Reshaping a minibinder for an XRE family transcriptional regulator

The surface covered by this 69-residue minibinder ran from a largely polar helix face, across a patch of aromatic side chains, to strands and a loop bearing several acidic residues. It belonged to an XRE family transcriptional regulator from Bacillota, possibly represented here by a single domain.

Target sequence: MTERQKLIAYKQTVQAAKNKLKQMSGISILELLEHNENPGLNEMFSAYTTTFGNDIEPYSKLSYQSPAETVYSWLIGTMDLKENDEYYFYCGIWCRIKLLDLRLAIPSLWLHNGNTKGFLLAETDLNRMLEAGSDSRDEYHYLIDIWNYSEQRNY

Starting binder: SEEEEDDEEQLELLQELGKFFLSGRRRFKASDDDEADEEDREMAPLIPRLKEVLARKRARARASSRRSR

All structures and binding outcomes here were computed, and none was checked by experiment. Each variant was built from, and compared with, the best design so far, called the reference.

P48E, applied to the starting binder, yielded a tighter predicted binder. Neither residue at this site in helix 2 touched the target steadily, but neighboring binder I47 gained packing against target T49. Removing a proline may have let the helix settle better. This variant became the reference.

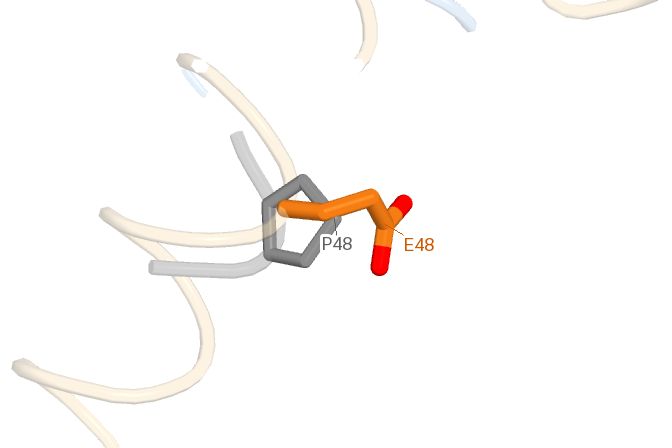
P48E, with the old side chain gray and the new one orange; target residues, blue in close-ups, are too distant to appear here. These views use one predicted model apiece and draw its polar contacts as dashes; the discussion ignores those that don't recur across predictions.

Per the model, E12D, F21I and I47V together probably enhanced recognition of the target. In helix 1, D12 kept the salt bridge to target K6, while I21 retained target F45, F52, Y90 and L120 but gave up Y48 and E131. In helix 2, V47 still rested on target T50. Isoleucine may have fitted the aromatic patch more comfortably, though no substitution was isolated. All three were carried forward.

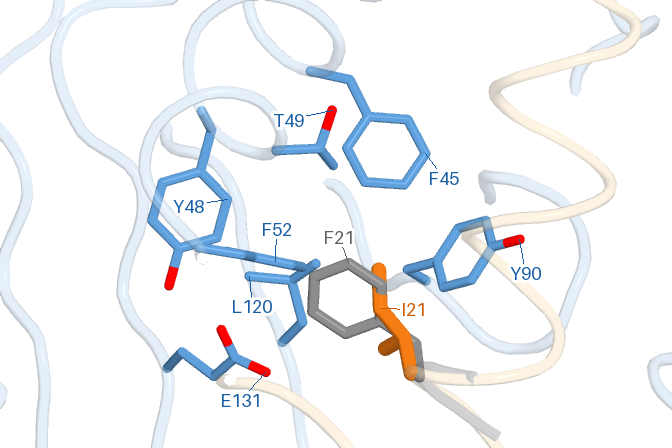
F21I among target F45, Y48, F52, Y90, L120 and E131.

L17I was evaluated for its effect on binding, and the prediction was neutral. The helix 1 leucine had grazed target T49, whereas isoleucine lay against both T49 and F52. The added contact brought no clear benefit, and the reference stood.

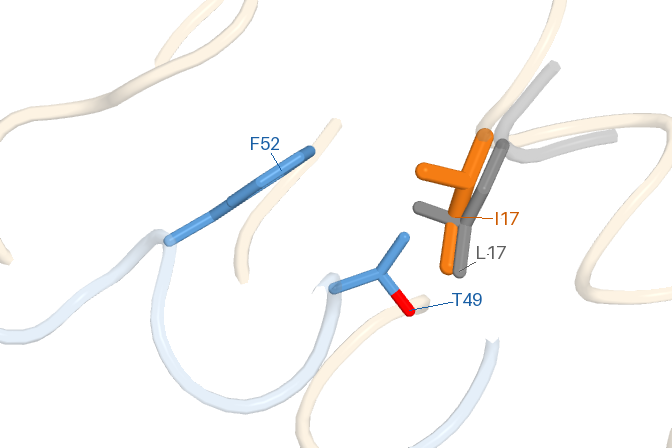
L17I beside target T49 and F52.

With E35S, the binder was likely on par with the reference. This loop position made no lasting target contact with either side chain, which may explain why its charge was dispensable. The substitution was not kept.

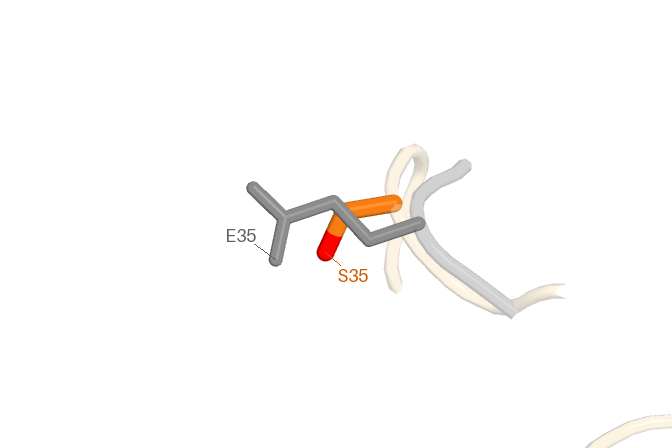
E35S, with no target residue near enough to draw.

L50H yielded a looser predicted binder and was dropped. Leucine in helix 2 had covered target S46 and T50. Histidine hydrogen-bonded to S46 but left T50, and binder L14 lost its own packing against target S46. A new hydrogen bond apparently could not replace the nonpolar fit.

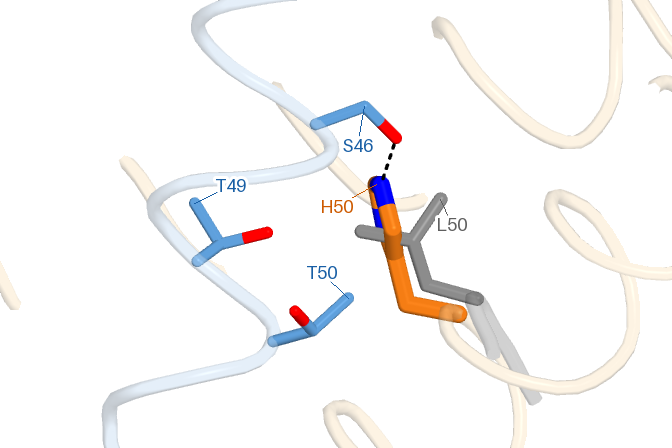
L50H facing target S46, T49 and T50.

According to the model, Q15I, I21K and R25Q probably impaired recognition severely. Lysine at binder position 21 formed a salt bridge with target E131 but abandoned F45 and L120. Binder I15 had no steady contact, Q25 only brushed the target, and the pose shifted. Placing a charge in the hydrophobic patch was a plausible cause, though not tested alone. None was kept.

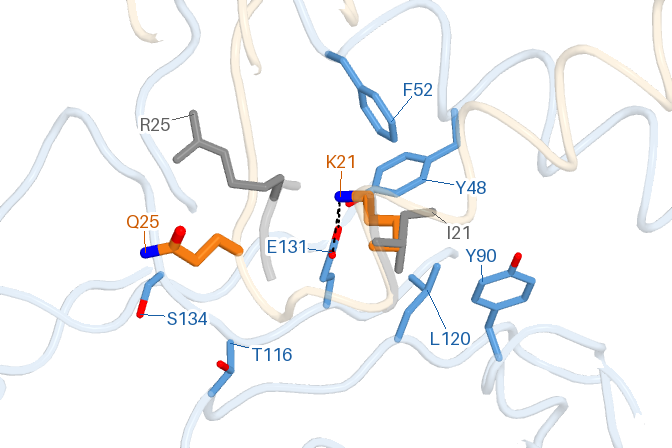
I21K and R25Q with target F52, Y90, T116, L120, E131 and S134.

S23Y was assessed next, and the computed call was unfavorable. Like serine, tyrosine at the end of helix 1 only skimmed target T116. Meanwhile binder R26 lost packing against target E131, and binder F28 lost its backbone hydrogen bond with target F52. The bulky ring may have disturbed the adjoining loop, and serine stayed.

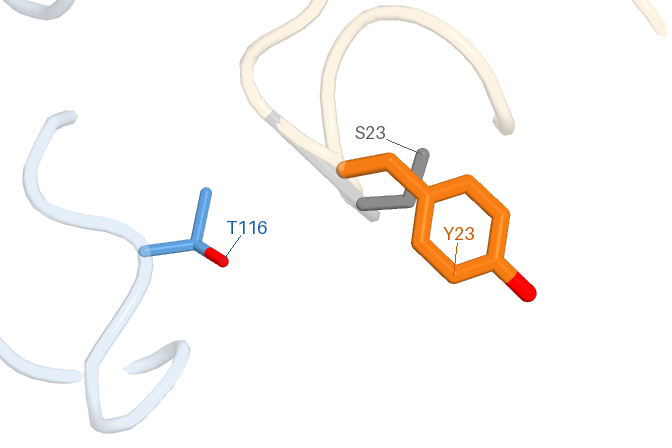
S23Y near target T116.

Q10T, I21V and L22F made what was likely a poorer binder than the reference. The shorter T10 in helix 1 lost hydrogen bonds to target E43 and S46, while V21 kept isoleucine's partners. Binder F22 left target Y90, C91 and G92 to lie against H112, N113 and F119, and the pose moved. Either the lost bonds or the larger ring could have been responsible. The set was discarded.

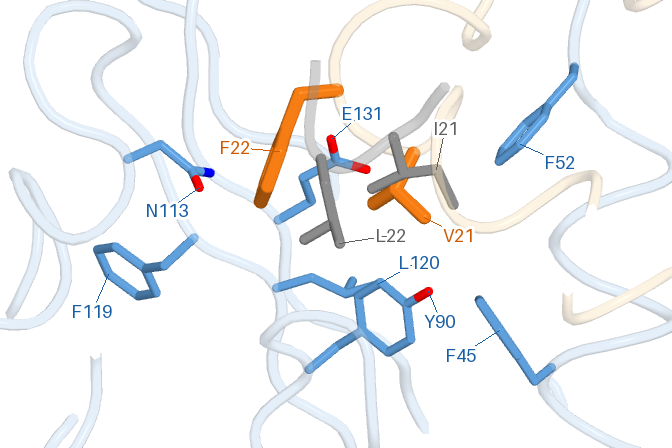
L22F and I21V, with the old binder laid onto the new pose, near target F45, F52, Y90, N113 and F119.

D12I, I21T and F28Y, applied together, gave weaker predicted binding. Binder I12 could not form the salt bridge to target K6, and the more polar T21 lost target Y90. In the binder loop, Y28 moved from target F52 and G53 to D55 and R137, giving up the backbone bond. With the pose shifted and binder L22 also losing contacts, blame could not be assigned. The reference was unchanged.

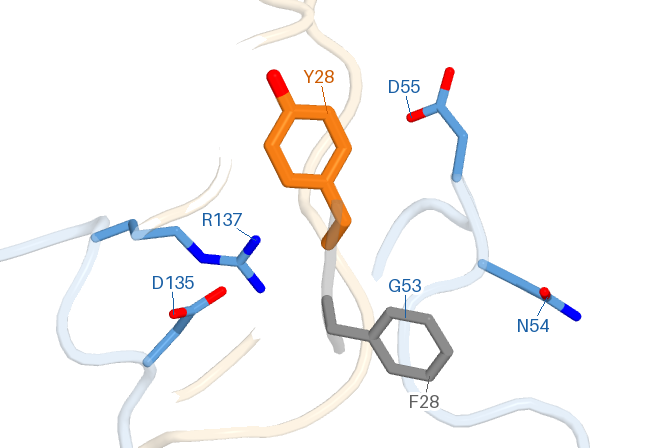
F28Y, with the old binder laid onto the new pose, near target G53, D55 and R137.

Per the model, Q15S probably left recognition intact. The helix 1 glutamine had only brushed target A9 and Y10, and serine made no steady contact. Binder L14 also slipped off target N42 at no evident cost. Glutamine was retained.

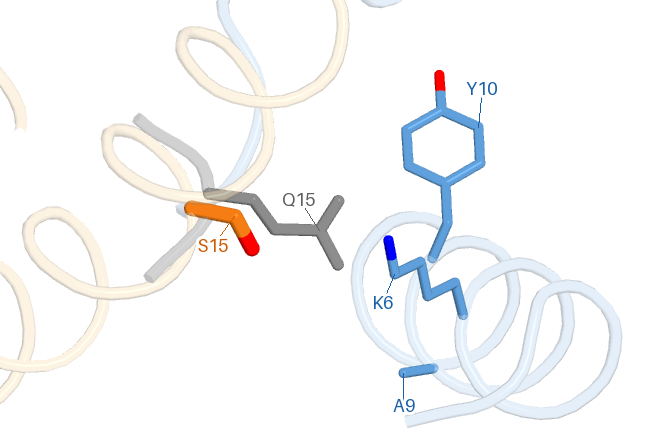
Q15S opposite target K6, A9 and Y10.

K19L was evaluated, and its predicted effect was neutral. Neither side chain engaged the target from this helix 1 position. Binder R27 gained hydrogen bonds to target T51 and packing against F52, but these did not improve the outcome, and the variant was set aside.

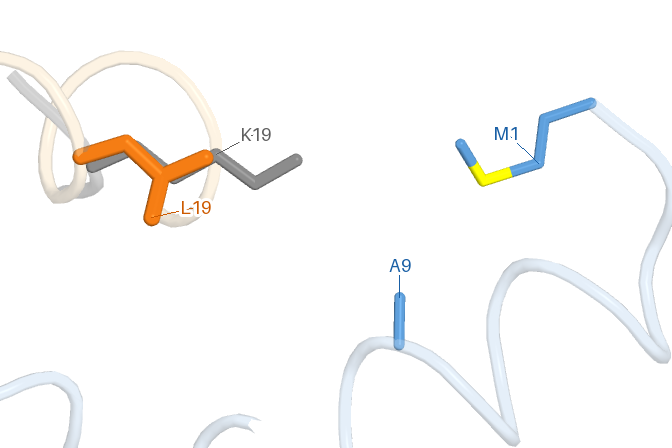
K19L with target M1 and A9.

With Q15S, R27G and K57R, the binder was likely poorer than the reference. R57 in helix 2 preserved the salt bridge to target E43. Glycine in the loop kept a backbone bond to target S136 but lost arginine's salt bridge to D145, hydrogen bond to I56 and packing against D135. Binder F28 also lost its backbone bond to target F52. Since Q15S alone had been neutral, R27G was the likeliest culprit. None was adopted.

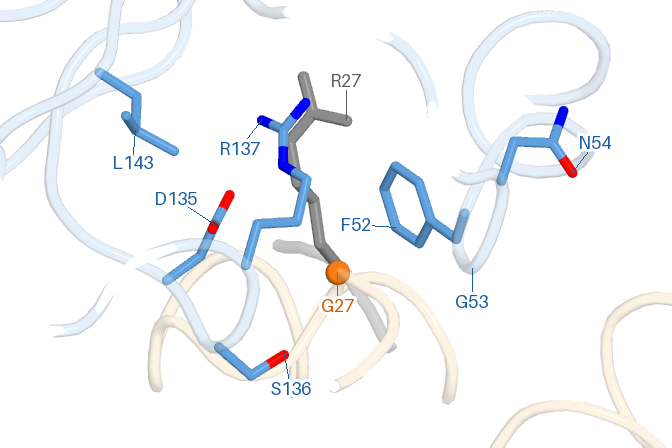
R27G near target F52, D135, S136 and R137.

G24Q, K29H and K51N yielded a binder expected to hold more loosely. In the loop, Q24 settled against target T116 and H29 stayed on target R137, while N51 in helix 2 still met target T50. Binder R26 even gained a salt bridge to target D145. The contacts did not explain the decline, and the reference stood.

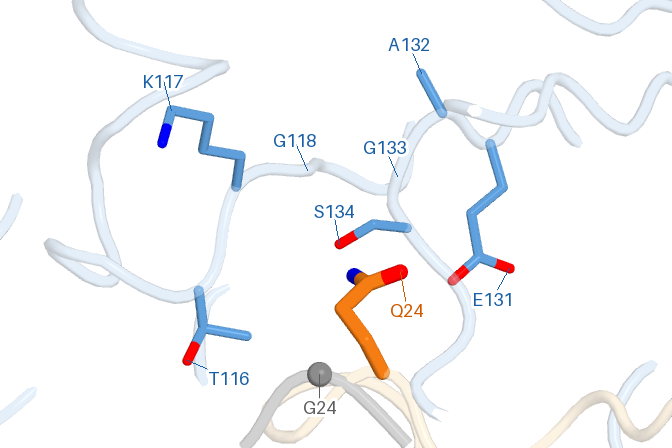
G24Q beside target T116, K117 and S134.

In the model, D7V, E39D and P45S probably improved recognition. V7 in helix 1 lightly touched target N36, and binder L11 took over contact with target N42 from binder L14. Positions 39 and 45 in helix 2 had no steady target contact before or after. Proline removal may again have helped the helix, but its share could not be separated. All three entered the reference.

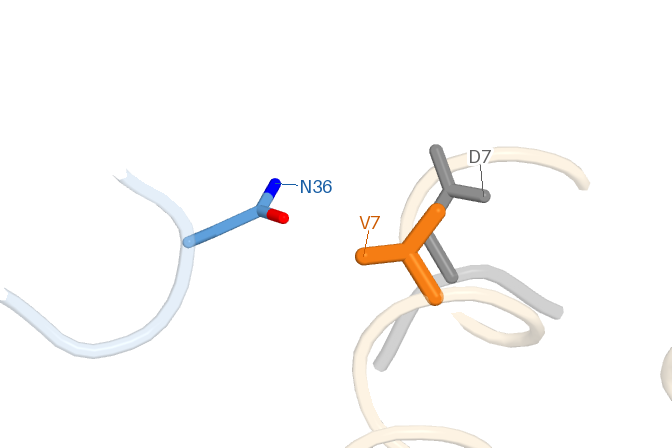
D7V next to target N36.

L14Y, R26K and L50T were evaluated together, and the prediction was strongly unfavorable. Binder Y14 gained a hydrogen bond to target N42 but left S46, while threonine at binder position 50 kept leucine's partners. In the loop, K26 paired with target E131 and D145 but lost the hydrogen bonds to S134 and D135. Binder F28 lost its backbone bond too, suggesting that charge pairing alone did not secure the loop, though the helix substitutions may also have hurt. The set was rejected.

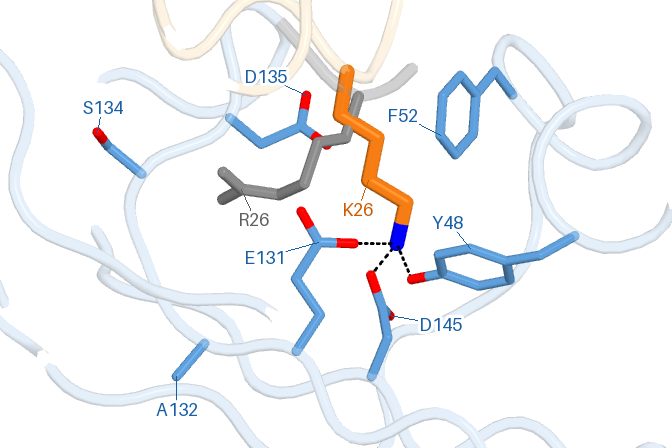
R26K among target Y48, F52, E131, S134, D135 and D145.

L11T, L22Y and G24N made what was likely a far poorer binder than the reference. Binder T11 traded packing against target N36 and N42 for a hydrogen bond to N36. Binder Y22 added hydrogen bonds to the target backbone at C91 and G92, and binder N24 added others to target K117 and S134. Crowding, the cost of stripping water from polar groups, or the loss of glycine's backbone freedom may have outweighed these bonds. None was retained.

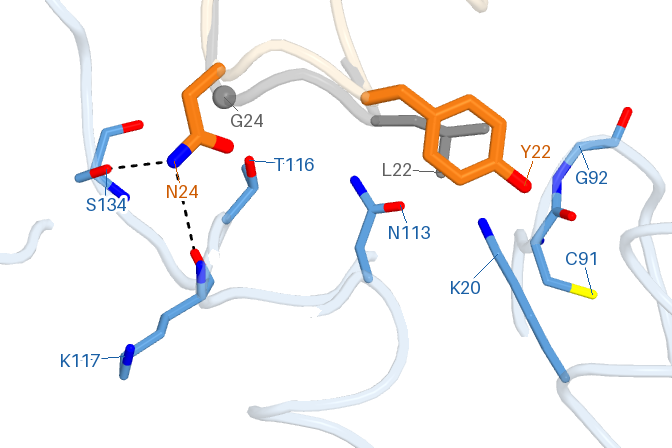
L22Y and G24N with target C91, G92, N113, K117 and S134.

The best design overall carried D7V, E12D, F21I, E39D, P45S, I47V and P48E. It was predicted to bind far better than the start, with a confidently modelled interface.

Final binder: SEEEEDVEEQLDLLQELGKFILSGRRRFKASDDDEADEDDREMASLVERLKEVLARKRARARASSRRSR

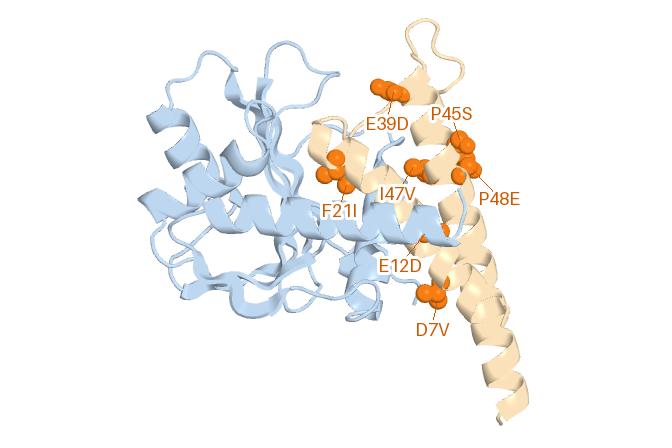
The final complex, with the target pale blue, the binder pale orange and side chains that differ from the start as orange spheres.

The predictions favored medium-sized aliphatic side chains at the hydrophobic patch, with binder I21 against target F45, F52 and L120, and binder L22 against target Y90 and C91. Binder L11, L14, V47, L50 and L54 lined the target helix from N42 to T50. Around them, binder Q10 hydrogen-bonded to target E43 and S46, while binder D12 and K57 paired with target K6 and E43, respectively. In the binder loop, the favored arrangement was glycine at 24, arginines at 26 and 27 for target E131 and D145, and phenylalanine at 28, whose backbone bond to target F52 was lost in many poorer variants.

The predictions also favored variants that removed prolines from helix 2. They disfavored histidine at binder position 50 and tyrosine at 23. On the less certain evidence of combined substitutions, they argued against polar residues at 21, aromatic rings at 22, larger residues at 24, and replacing either arginine at 26 or 27.